Two arginines on one loop: a minibinder fitted step by step to a DUF523 domain

R148 was the most distinctive residue of the site: a long, positively charged side chain on a target loop, with a second arginine, R149, right beside it. Around this pair lay the loop residues Q23, P24 and R27, an acidic group made up of E60, D64 and D65, the neutral A62 and Q63, and the helical R67. The target was a bacterial DUF523 domain-containing protein, and the binder was a helical minibinder of 66 residues. All structures and all binding outcomes described here were computed, and none was measured in the laboratory. Each edit was made on the running best, meaning the best design so far, and was kept only if the new design was predicted to be better.

Target sequence: MARRSRRLILLAHCILNQNAVVQPLARAPAVLQGVVSACVEAGVGLLQLPCPEMVARGPERAQDDRRGYDNDAYRALCRNLLAPLVAQVRAYRDAGYEVVGLVGIGNSPSCGLDTTNEGGARPGRGVFMEELLALLPELEGRYLEVPRRYGQDPAVTAAFDVRLQSFCAKGDLP

Starting binder sequence: MEKYKKLFLEAAQHPDPSEAYLRLEEVFSDFWEEWRANGGTDKKAYKEIQDFASGVFDRVYERLAQ

A model of the two together, with the target as the first chain:
């Protein structure tokens, strides 16, 4: 009997390392524990994405939005950071492993998936996630994003953790 | 810009820590938009407010974690 689940999920960097978030906006001291627990309980391995904002501007960076990040240099950095991850994902998939999906950060200018920030919160996608989905288009429609009030509102937090467990359990095609 | 320090302290006084946290985020967003509208070049002023806000957020986070 194989002990490996052969299932994995891609997580935005800061889910596993809150030190990468703009200083006052971190939602926990270290990790988003509920997100980690939901994935572990579902038997899904965690593949952490790089943090392009950290690489570009460091841990003491000022807050910015898409107006500051949507440029050719930042997009090229995103693609360079993604290349070794994309190679790993493709190797897993070629071997028959299930990539359950992707978890982003709602309203993030880099890591949003359906919501981002550009002069305020708006529908749209973060710059980094645009580059990721261009490289791994099969992830389109196979994602969740951590909601704005996660870690701040207990009801929002609990509801998202439940939704993520269901998402990880139902990673199969319809 | 100094008005934001007072606004952070007022937001943090809310008796429900989840609501206080939300209000702190609103104050920080307002500060950031004003700072950017003024050119976004005074990094010393930004850092001063960011550090002040971080301390206030930490105190509210401690209440939330209870």
């Amino acid at each position: 009997m194989a002990r490996r689940s052969r299932r994995l999920i891609l997580l935005a960097h800061c889910i596993l390392n809150q030190n990468a978030v703009v200083q006052p906006l971190a939602r926990a001291p270290a990790v988003l524990q509920g997100v980690v627990s939901a994935c572990v309980e579902a038997g899904v391995g965690l593949l952490q994405l790089p943090c392009p904002e950290m690489v570009a501007r460091g841990p003491e960076r000022a807050q910015d939005d898409r107006r500051g990040y949507d440029n050719d240099a930042y997009r090229a950095l995103c693609r360079n950071l993604l290349a070794p991850l994309v190679a790993q994902v493709r190797a897993y998939r070629d071997a028959g492993y299930e990539v359950v999906g992707l978890v982003g950060i709602g309203n993030s200018p880099s890591c949003g998936l359906d919501t981002t920030n550009e002069g305020g919160a708006r529908p749209g996608r973060g710059v980094f996630m645009e580059e990721l989905l261009a490289l791994l288009p099969e992830l389109e429609g196979r994602y969740l994003e951590v909601p704005r009030r996660y870690g701040q509102d207990p009801a929002v937090t609990a509801a998202f953790d439940v939704r993520l467990q269901s998402f990880c359990a139902k990673g199969d095609l319809p | 810009m100094e008005k934001y320090k007072k606004l952070f302290l007022e937001a943090a006084q809310h008796p429900d820590p989840s609501e206080a946290y939300l209000r702190l985020e609103e104050v920080f967003s307002d500060f950031w938009e004003e700072w950017r509208a003024n050119g976004g070049t005074d990094k010393k002023a930004y850092k001063e407010i960011q550090d002040f806000a971080s301390g206030v957020f930490d105190r509210v986070y401690e209440r939330l974690a209870q």

The model found no reliable placement for the starting design on the target, so its contacts could not be read.

The first step combined S18K, E25R and F28I, all on the binder's second helix. The predicted binding change was a plain decrease, and the starting design remained the running best. The edits put two positive charges on the helix and replaced an aromatic ring with a smaller branched side chain. Neither design had a dependable pose, so contacts could not explain the result.

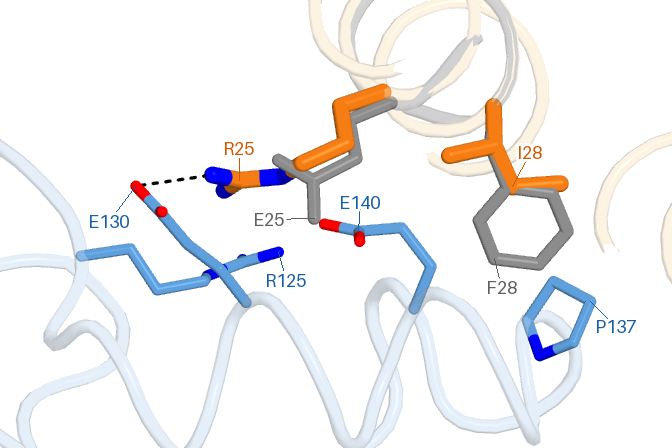
S18K, E25R and F28I step: close-up of F28I and E25R near target residues R125, E130, P137 and E140, with the old side chains gray, the new ones orange and the target's residues blue. Throughout, dashed lines are the polar contacts of just the one model drawn; only those that persist from model to model count as bonds in the text.

The second step combined E33D and R36T on the second helix with L64Y near the end of the third. Together they were judged likely to disfavor complex formation, by a plain margin, and they were dropped. E33D shortened an acidic side chain, R36T removed a positive charge, and L64Y exchanged an aliphatic side chain for an aromatic one. Again there was no trustworthy pose from which to explain the outcome.

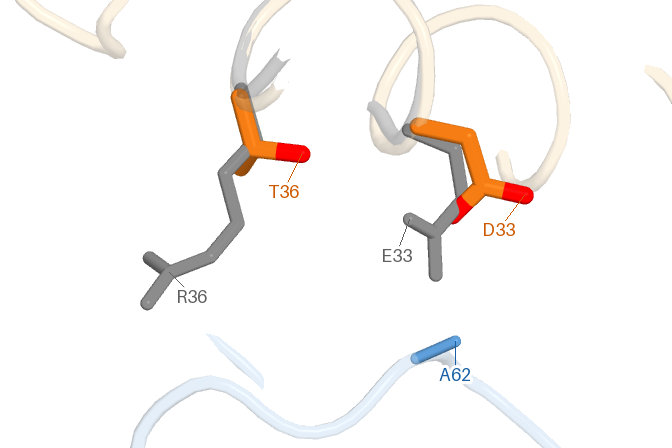
Close-up of R36T and E33D, with target residue A62 drawn.

The third step made a single edit, L64D. Introducing it into the binder was predicted to raise its affinity for the target by a large margin, and it was carried forward. The model now settled on a pose, yet the binder's D64 made no lasting contact with the target. The benefit therefore did not come from a visible new bond. Perhaps a charged side chain simply suited this position, two residues from the chain's end, better than a hydrophobic one.

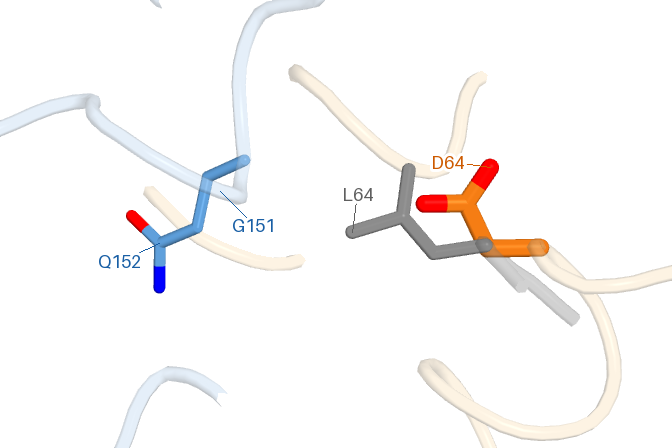
Close-up of L64D, with target residues G151 and Q152 drawn.

The fourth step combined Y21T, L22Y and Q50L. The predicted binding change was a large decrease, and the running best stood. In that design Y21 had rested against the target's Q152, L22 against R149, and Q50 against Q23 and P24, while the Q50 side chain also hydrogen-bonded to the backbone of R61. With the edits, the reliable pose was gone. Leucine cannot form the hydrogen bond that Q50 made, which may have contributed, but the three edits could not be separated.

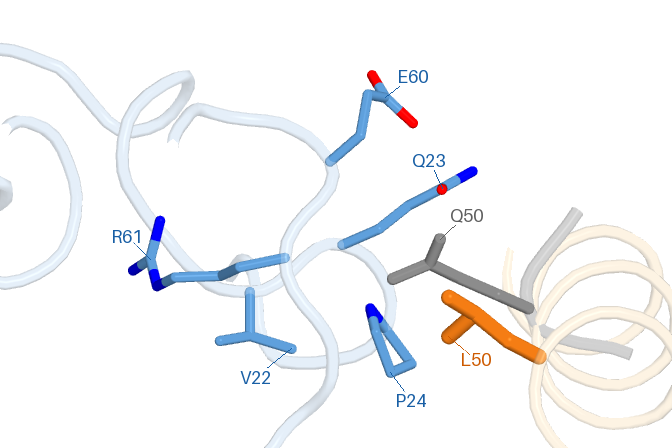
Close-up of Q50L, with target residues V22, Q23, P24, E60 and R61 drawn.

The fifth step combined Y21N, E25Y and R36D. These edits were predicted to disfavor complex formation strongly, and they were not kept. Before them, E25 had formed a salt bridge with the target's R148 and a hydrogen bond with Q152, while R36 had paired with the target's D64 and lain along R67 despite their like charges. Afterwards no reliable pose remained. R36D probably hurt by placing a negative charge where the target was already acidic, though its share of the loss is unknown.

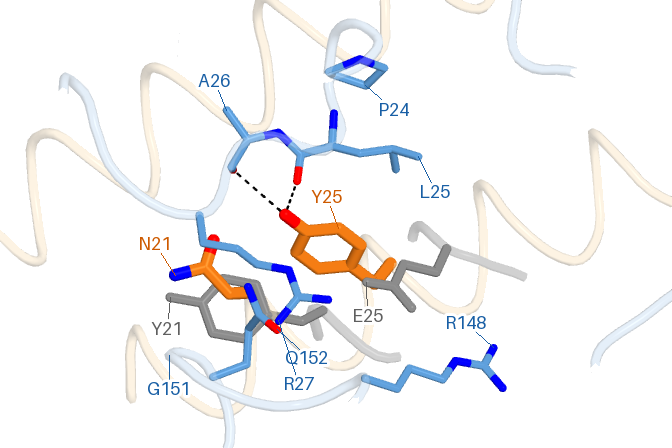
Close-up of E25Y and Y21N, with target residues P24, L25, A26, R27, R148, G151 and Q152 drawn.

The sixth step tested L22V alone. Introducing it was predicted to lower the binder's affinity for the target by a plain margin, and L22 was retained. Both the old leucine and the new valine lay against the target's R149. The one recorded difference was elsewhere, where the binder's E33 came close to the target's D65, a pairing of like charges. The contacts did not clearly account for the decrease.

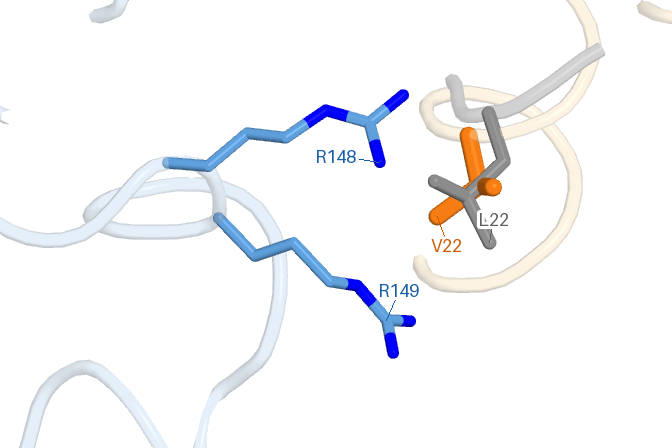
Close-up of L22V, with target residues R148 and R149 drawn.

The seventh step tested K47E alone, on the third helix. The predicted binding change was a large decrease, and K47 stayed. The lysine had formed a salt bridge with the target's E60, and the variant had no dependable pose. The likely reason is charge: glutamate would have set a negative group against another negative group.

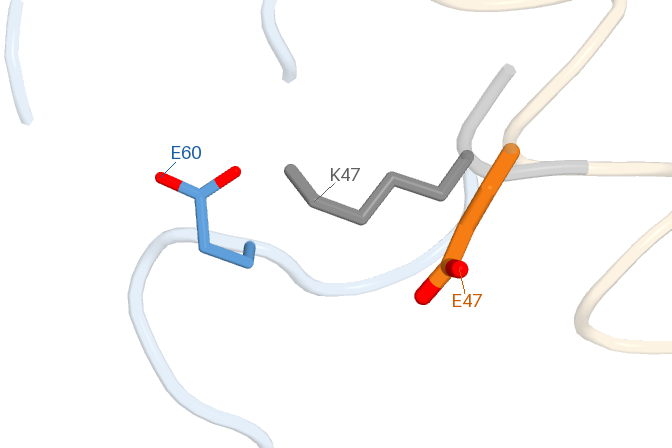
Close-up of K47E, with target residue E60 drawn.

The eighth step combined Y21L, L22G and S54Q. Together they were judged likely to favor complex formation, by a plain margin, and all three entered the running best. L21 still rested against the target's Q152, G22 kept only a marginal touch on R149, and Q54 covered Q23 and P24 as S54 had. Q50 gave up its contact with P24 but gained two hydrogen bonds to Q23, one from its own backbone and one from its side chain to the target's backbone. E33 again sat near the target's D65. The longer Q54 side chain may have helped, but no single edit could be credited.

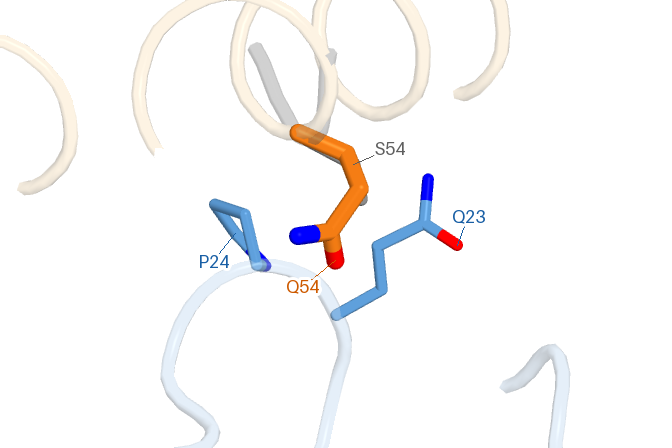
Close-up of S54Q, with target residues Q23 and P24 drawn.

The ninth step combined R36Q, Q50T and F57L. Introducing them was predicted to lower the binder's affinity for the target by a large margin, and they were discarded. R36 had bridged to the target's D64, Q50 had held Q23 and the backbone of R61, and the ring of F57 had lain against P24. The variant had no reliable pose. Glutamine is neutral and could not replace the salt bridge of R36, which offers a partial explanation at most.

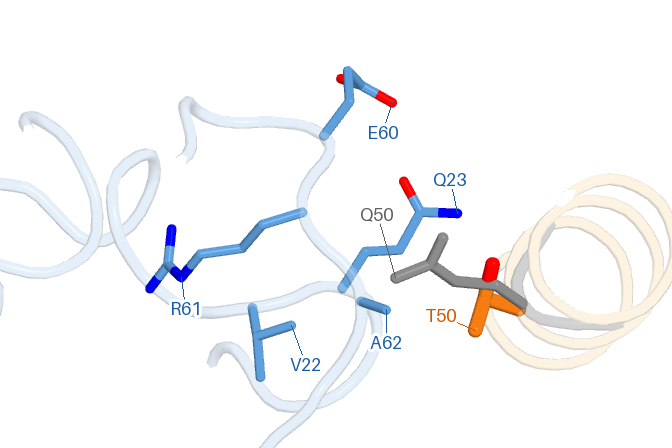
Close-up of Q50T, with target residues V22, Q23, E60, R61 and A62 drawn.

The tenth step combined L21V, K47F and F57A. The predicted binding change was a large decrease, and the running best was unchanged. L21 had touched the target's Q152, K47 had paired with E60, and F57 had covered P24. None of these contacts could be traced in the variant, which lacked a reliable pose. Phenylalanine carries no charge to answer E60, a plausible part of the loss.

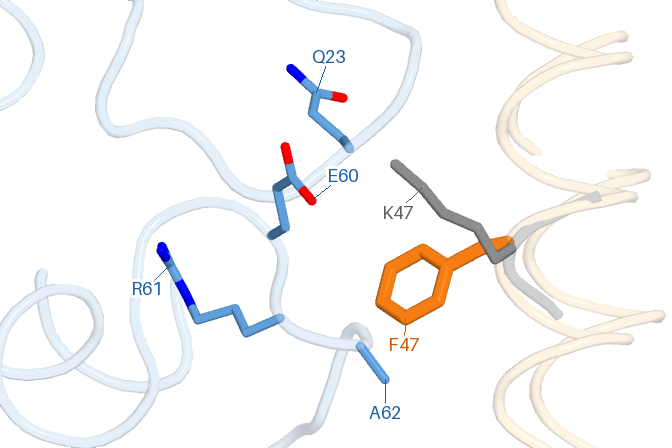
Close-up of K47F, with target residues Q23, E60, R61 and A62 drawn.

The eleventh step combined S18A, F28M and R36I. They were judged likely to disfavor complex formation, by a plain margin, and were not carried forward. A18 kept the backbone hydrogen bond to the target's R149 and touched D153, but the serine side chain's hydrogen bonds to R149 and to the backbone of Q152 were gone. M28 stayed against P24 but left Q63. I36 made no lasting contact, whereas R36 had paired with the target's D64. The lost polar and charged contacts probably mattered, in unknown proportion.

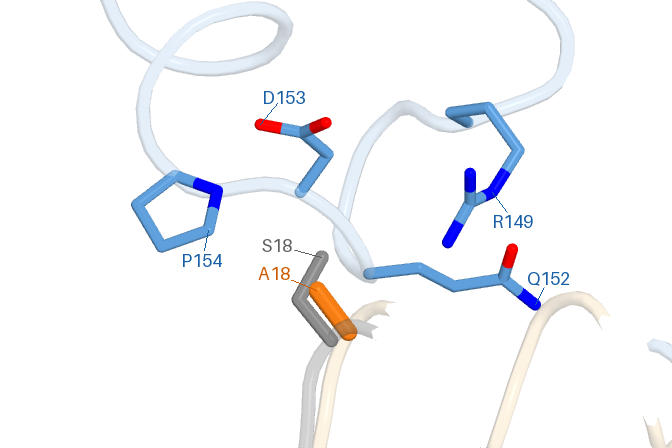
Close-up of S18A, with target residues R149, Q152, D153 and P154 drawn.

The twelfth step combined W32Q, Y46E and Q54E. Introducing them was predicted to lower the binder's affinity for the target by a large margin, and all three were rejected. W32 had covered the target's Q63, D64 and D65 and hydrogen-bonded to the backbone of Q63. Y46 had made a similar bond to that backbone while resting on A62, and Q54 had lain over Q23 and P24. The pose was no longer reliable. Losing two large aromatic side chains from one patch was a likely, though unproven, cause.

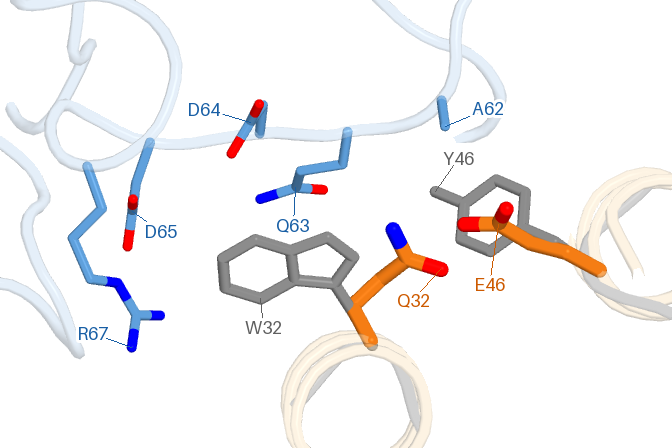
Close-up of W32Q and Y46E, with target residues A62, Q63, D64, D65 and R67 drawn.

The thirteenth step tested N38L alone. The predicted binding change was essentially none, and N38 was retained. Neither side chain made a lasting contact with the target, which fits the flat result. Elsewhere, the binder's E25 exchanged its salt bridge with the target's R27 for contact with the target's L25.

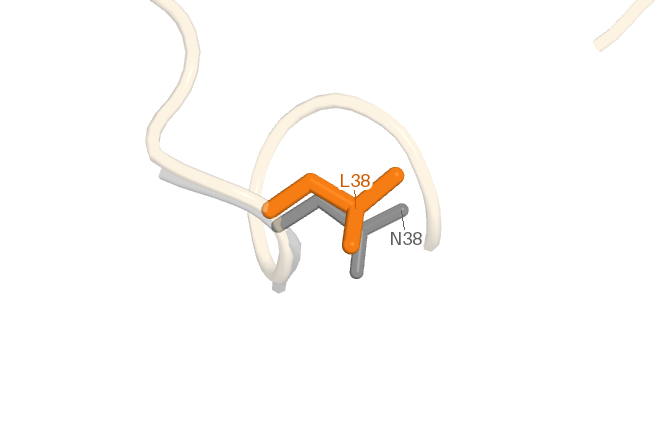
Close-up of N38L, where no target residue was close enough to be drawn.

The fourteenth step combined E25L, F28N and Q50M. Together they were predicted to favor complex formation, by a plain margin, and they became part of the running best. The binder's L25 gave up the salt bridges of E25 with R27 and R148 but still lay against R148 and Q152. N28 kept P24 and hydrogen-bonded to Q63, while M50 exchanged the hydrogen bonds of Q50 for contact with Q23 and P24. A53 lost its contact with P24. E26 now formed a salt bridge with R148, and Y46 gained a hydrogen bond to Q63. The charge of E26 may have compensated for that of E25, although the edits were not tested separately.

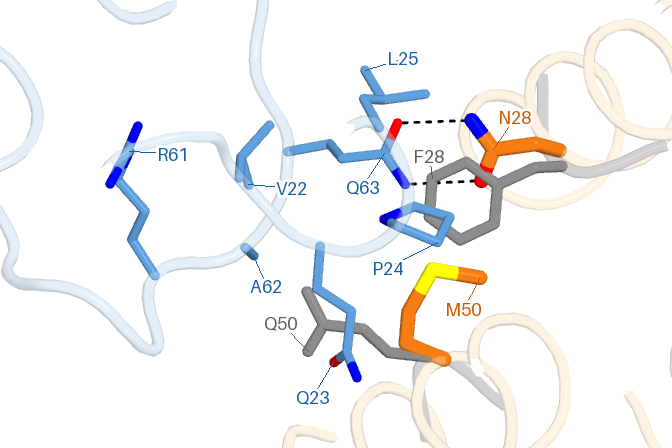
Close-up of Q50M and F28N, with target residues V22, Q23, P24, L25, R61, A62 and Q63 drawn.

The fifteenth step combined L25I, N28S and Y46L. Introducing them was predicted to lower the binder's affinity for the target by a large margin, and they were set aside. The binder's L25 had rested on R148 and Q152, N28 had touched P24 and bonded to Q63, and Y46 had bonded to both the backbone and the side chain of Q63 while covering A62. No dependable pose survived. Leucine lacks the hydroxyl group of tyrosine and could not have kept those bonds, so Y46L may have contributed.

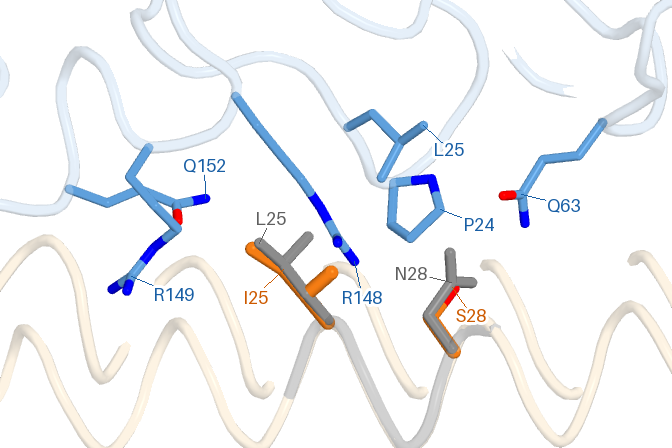
Close-up of L25I and N28S, with target residues P24, L25, Q63, R148, R149 and Q152 drawn.

The sixteenth step combined L21V, E33D and R36Q. The predicted binding change was a large decrease, and the running best was kept. V21 still touched the target's Q152. E33, however, had formed a salt bridge with R67 while lying near D65, and R36 had paired with the target's D64. Neither D33 nor Q36 made a lasting contact, and the bridge from E26 to R148 also disappeared. The loss of three salt bridges was the probable cause.

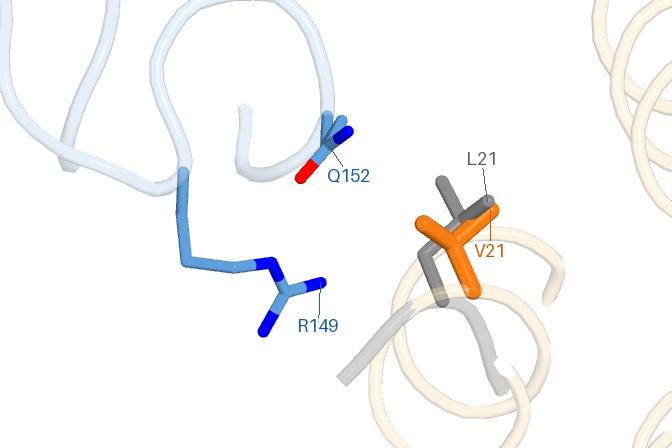
Close-up of L21V, with target residues R149 and Q152 drawn.

The seventeenth step combined L25S, E33H and R36F. They were judged likely to disfavor complex formation strongly, and none was kept. The pose shifted. S25 hydrogen-bonded to Q63 through both its backbone and its side chain, H33 lay against R67, and F36 lay against A62. The salt bridges of E33, R36 and E26 were gone, and S18 touched R149 without its former hydrogen bonds. The new contacts apparently did not make up for the lost charge pairs.

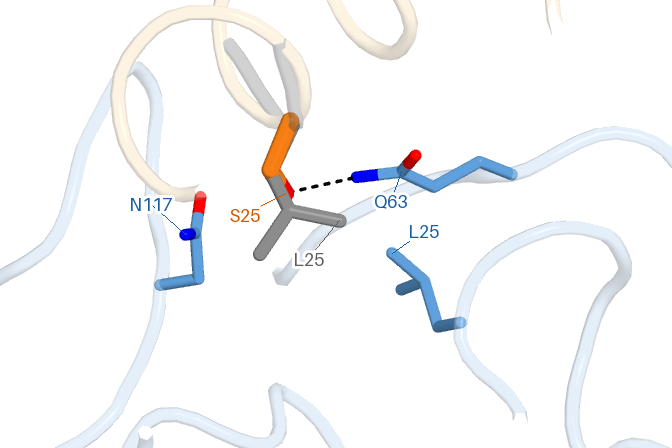
Close-up of L25S, with target residues L25, Q63 and N117 drawn.

The best design overall was therefore the one reached at the fourteenth step. It carried Y21L, L22G, E25L, F28N, Q50M, S54Q and L64D, and it was predicted to bind far better than the start.

Final binder sequence: MEKYKKLFLEAAQHPDPSEALGRLLEVNSDFWEEWRANGGTDKKAYKEIMDFAQGVFDRVYERDAQ

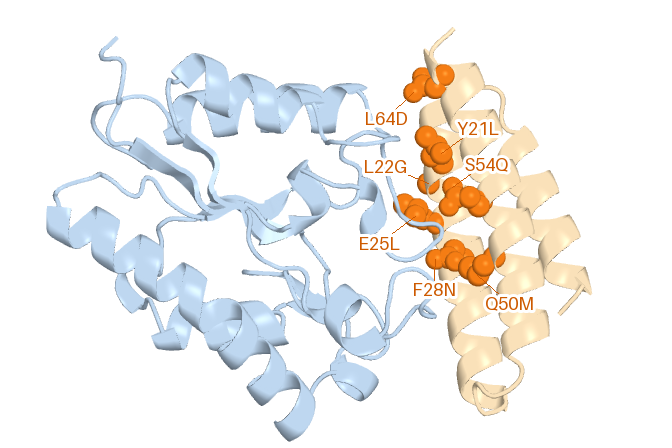
The whole final complex, with the target pale blue, the binder pale orange and the side chains that differ from the start shown as orange spheres.

Taken together, the predictions favored a binder that answered this target's charges with opposite ones. K47 facing E60 was the clearest case, since reversing its charge was tested alone and was predicted to be very costly. R36, facing the target's D64, also looked important: every replacement tried there fell in a losing group, though never by itself. E33 beside R67 and E26 beside R148 completed the charged set, and shortening E33 to aspartate appeared only in losing groups.

Between the charges, the predictions favored broad or polar side chains. W32 and Y46 served the stretch from A62 to D65, and F57 covered P24; their replacements always came in losing combinations. Beside them, M50 and Q54 suited Q23 and P24, N28 suited P24 and Q63, and S18 offered hydrogen bonds to R149. Leucine at position 25 suited R148 and Q152, whereas isoleucine, serine and tyrosine there came only in losing groups. Position 21 accepted tyrosine or leucine against Q152. Position 22 remained uncertain: valine alone was predicted to be worse than leucine, while glycine came in with a winning group. Aspartate at position 64 was strongly favored without a visible contact, and position 38 hardly mattered.

The edits to avoid, on this evidence, are a negative charge at position 47 or 36 and the loss of several charged or aromatic contacts at once. Whether any of these designs binds in reality is still unknown.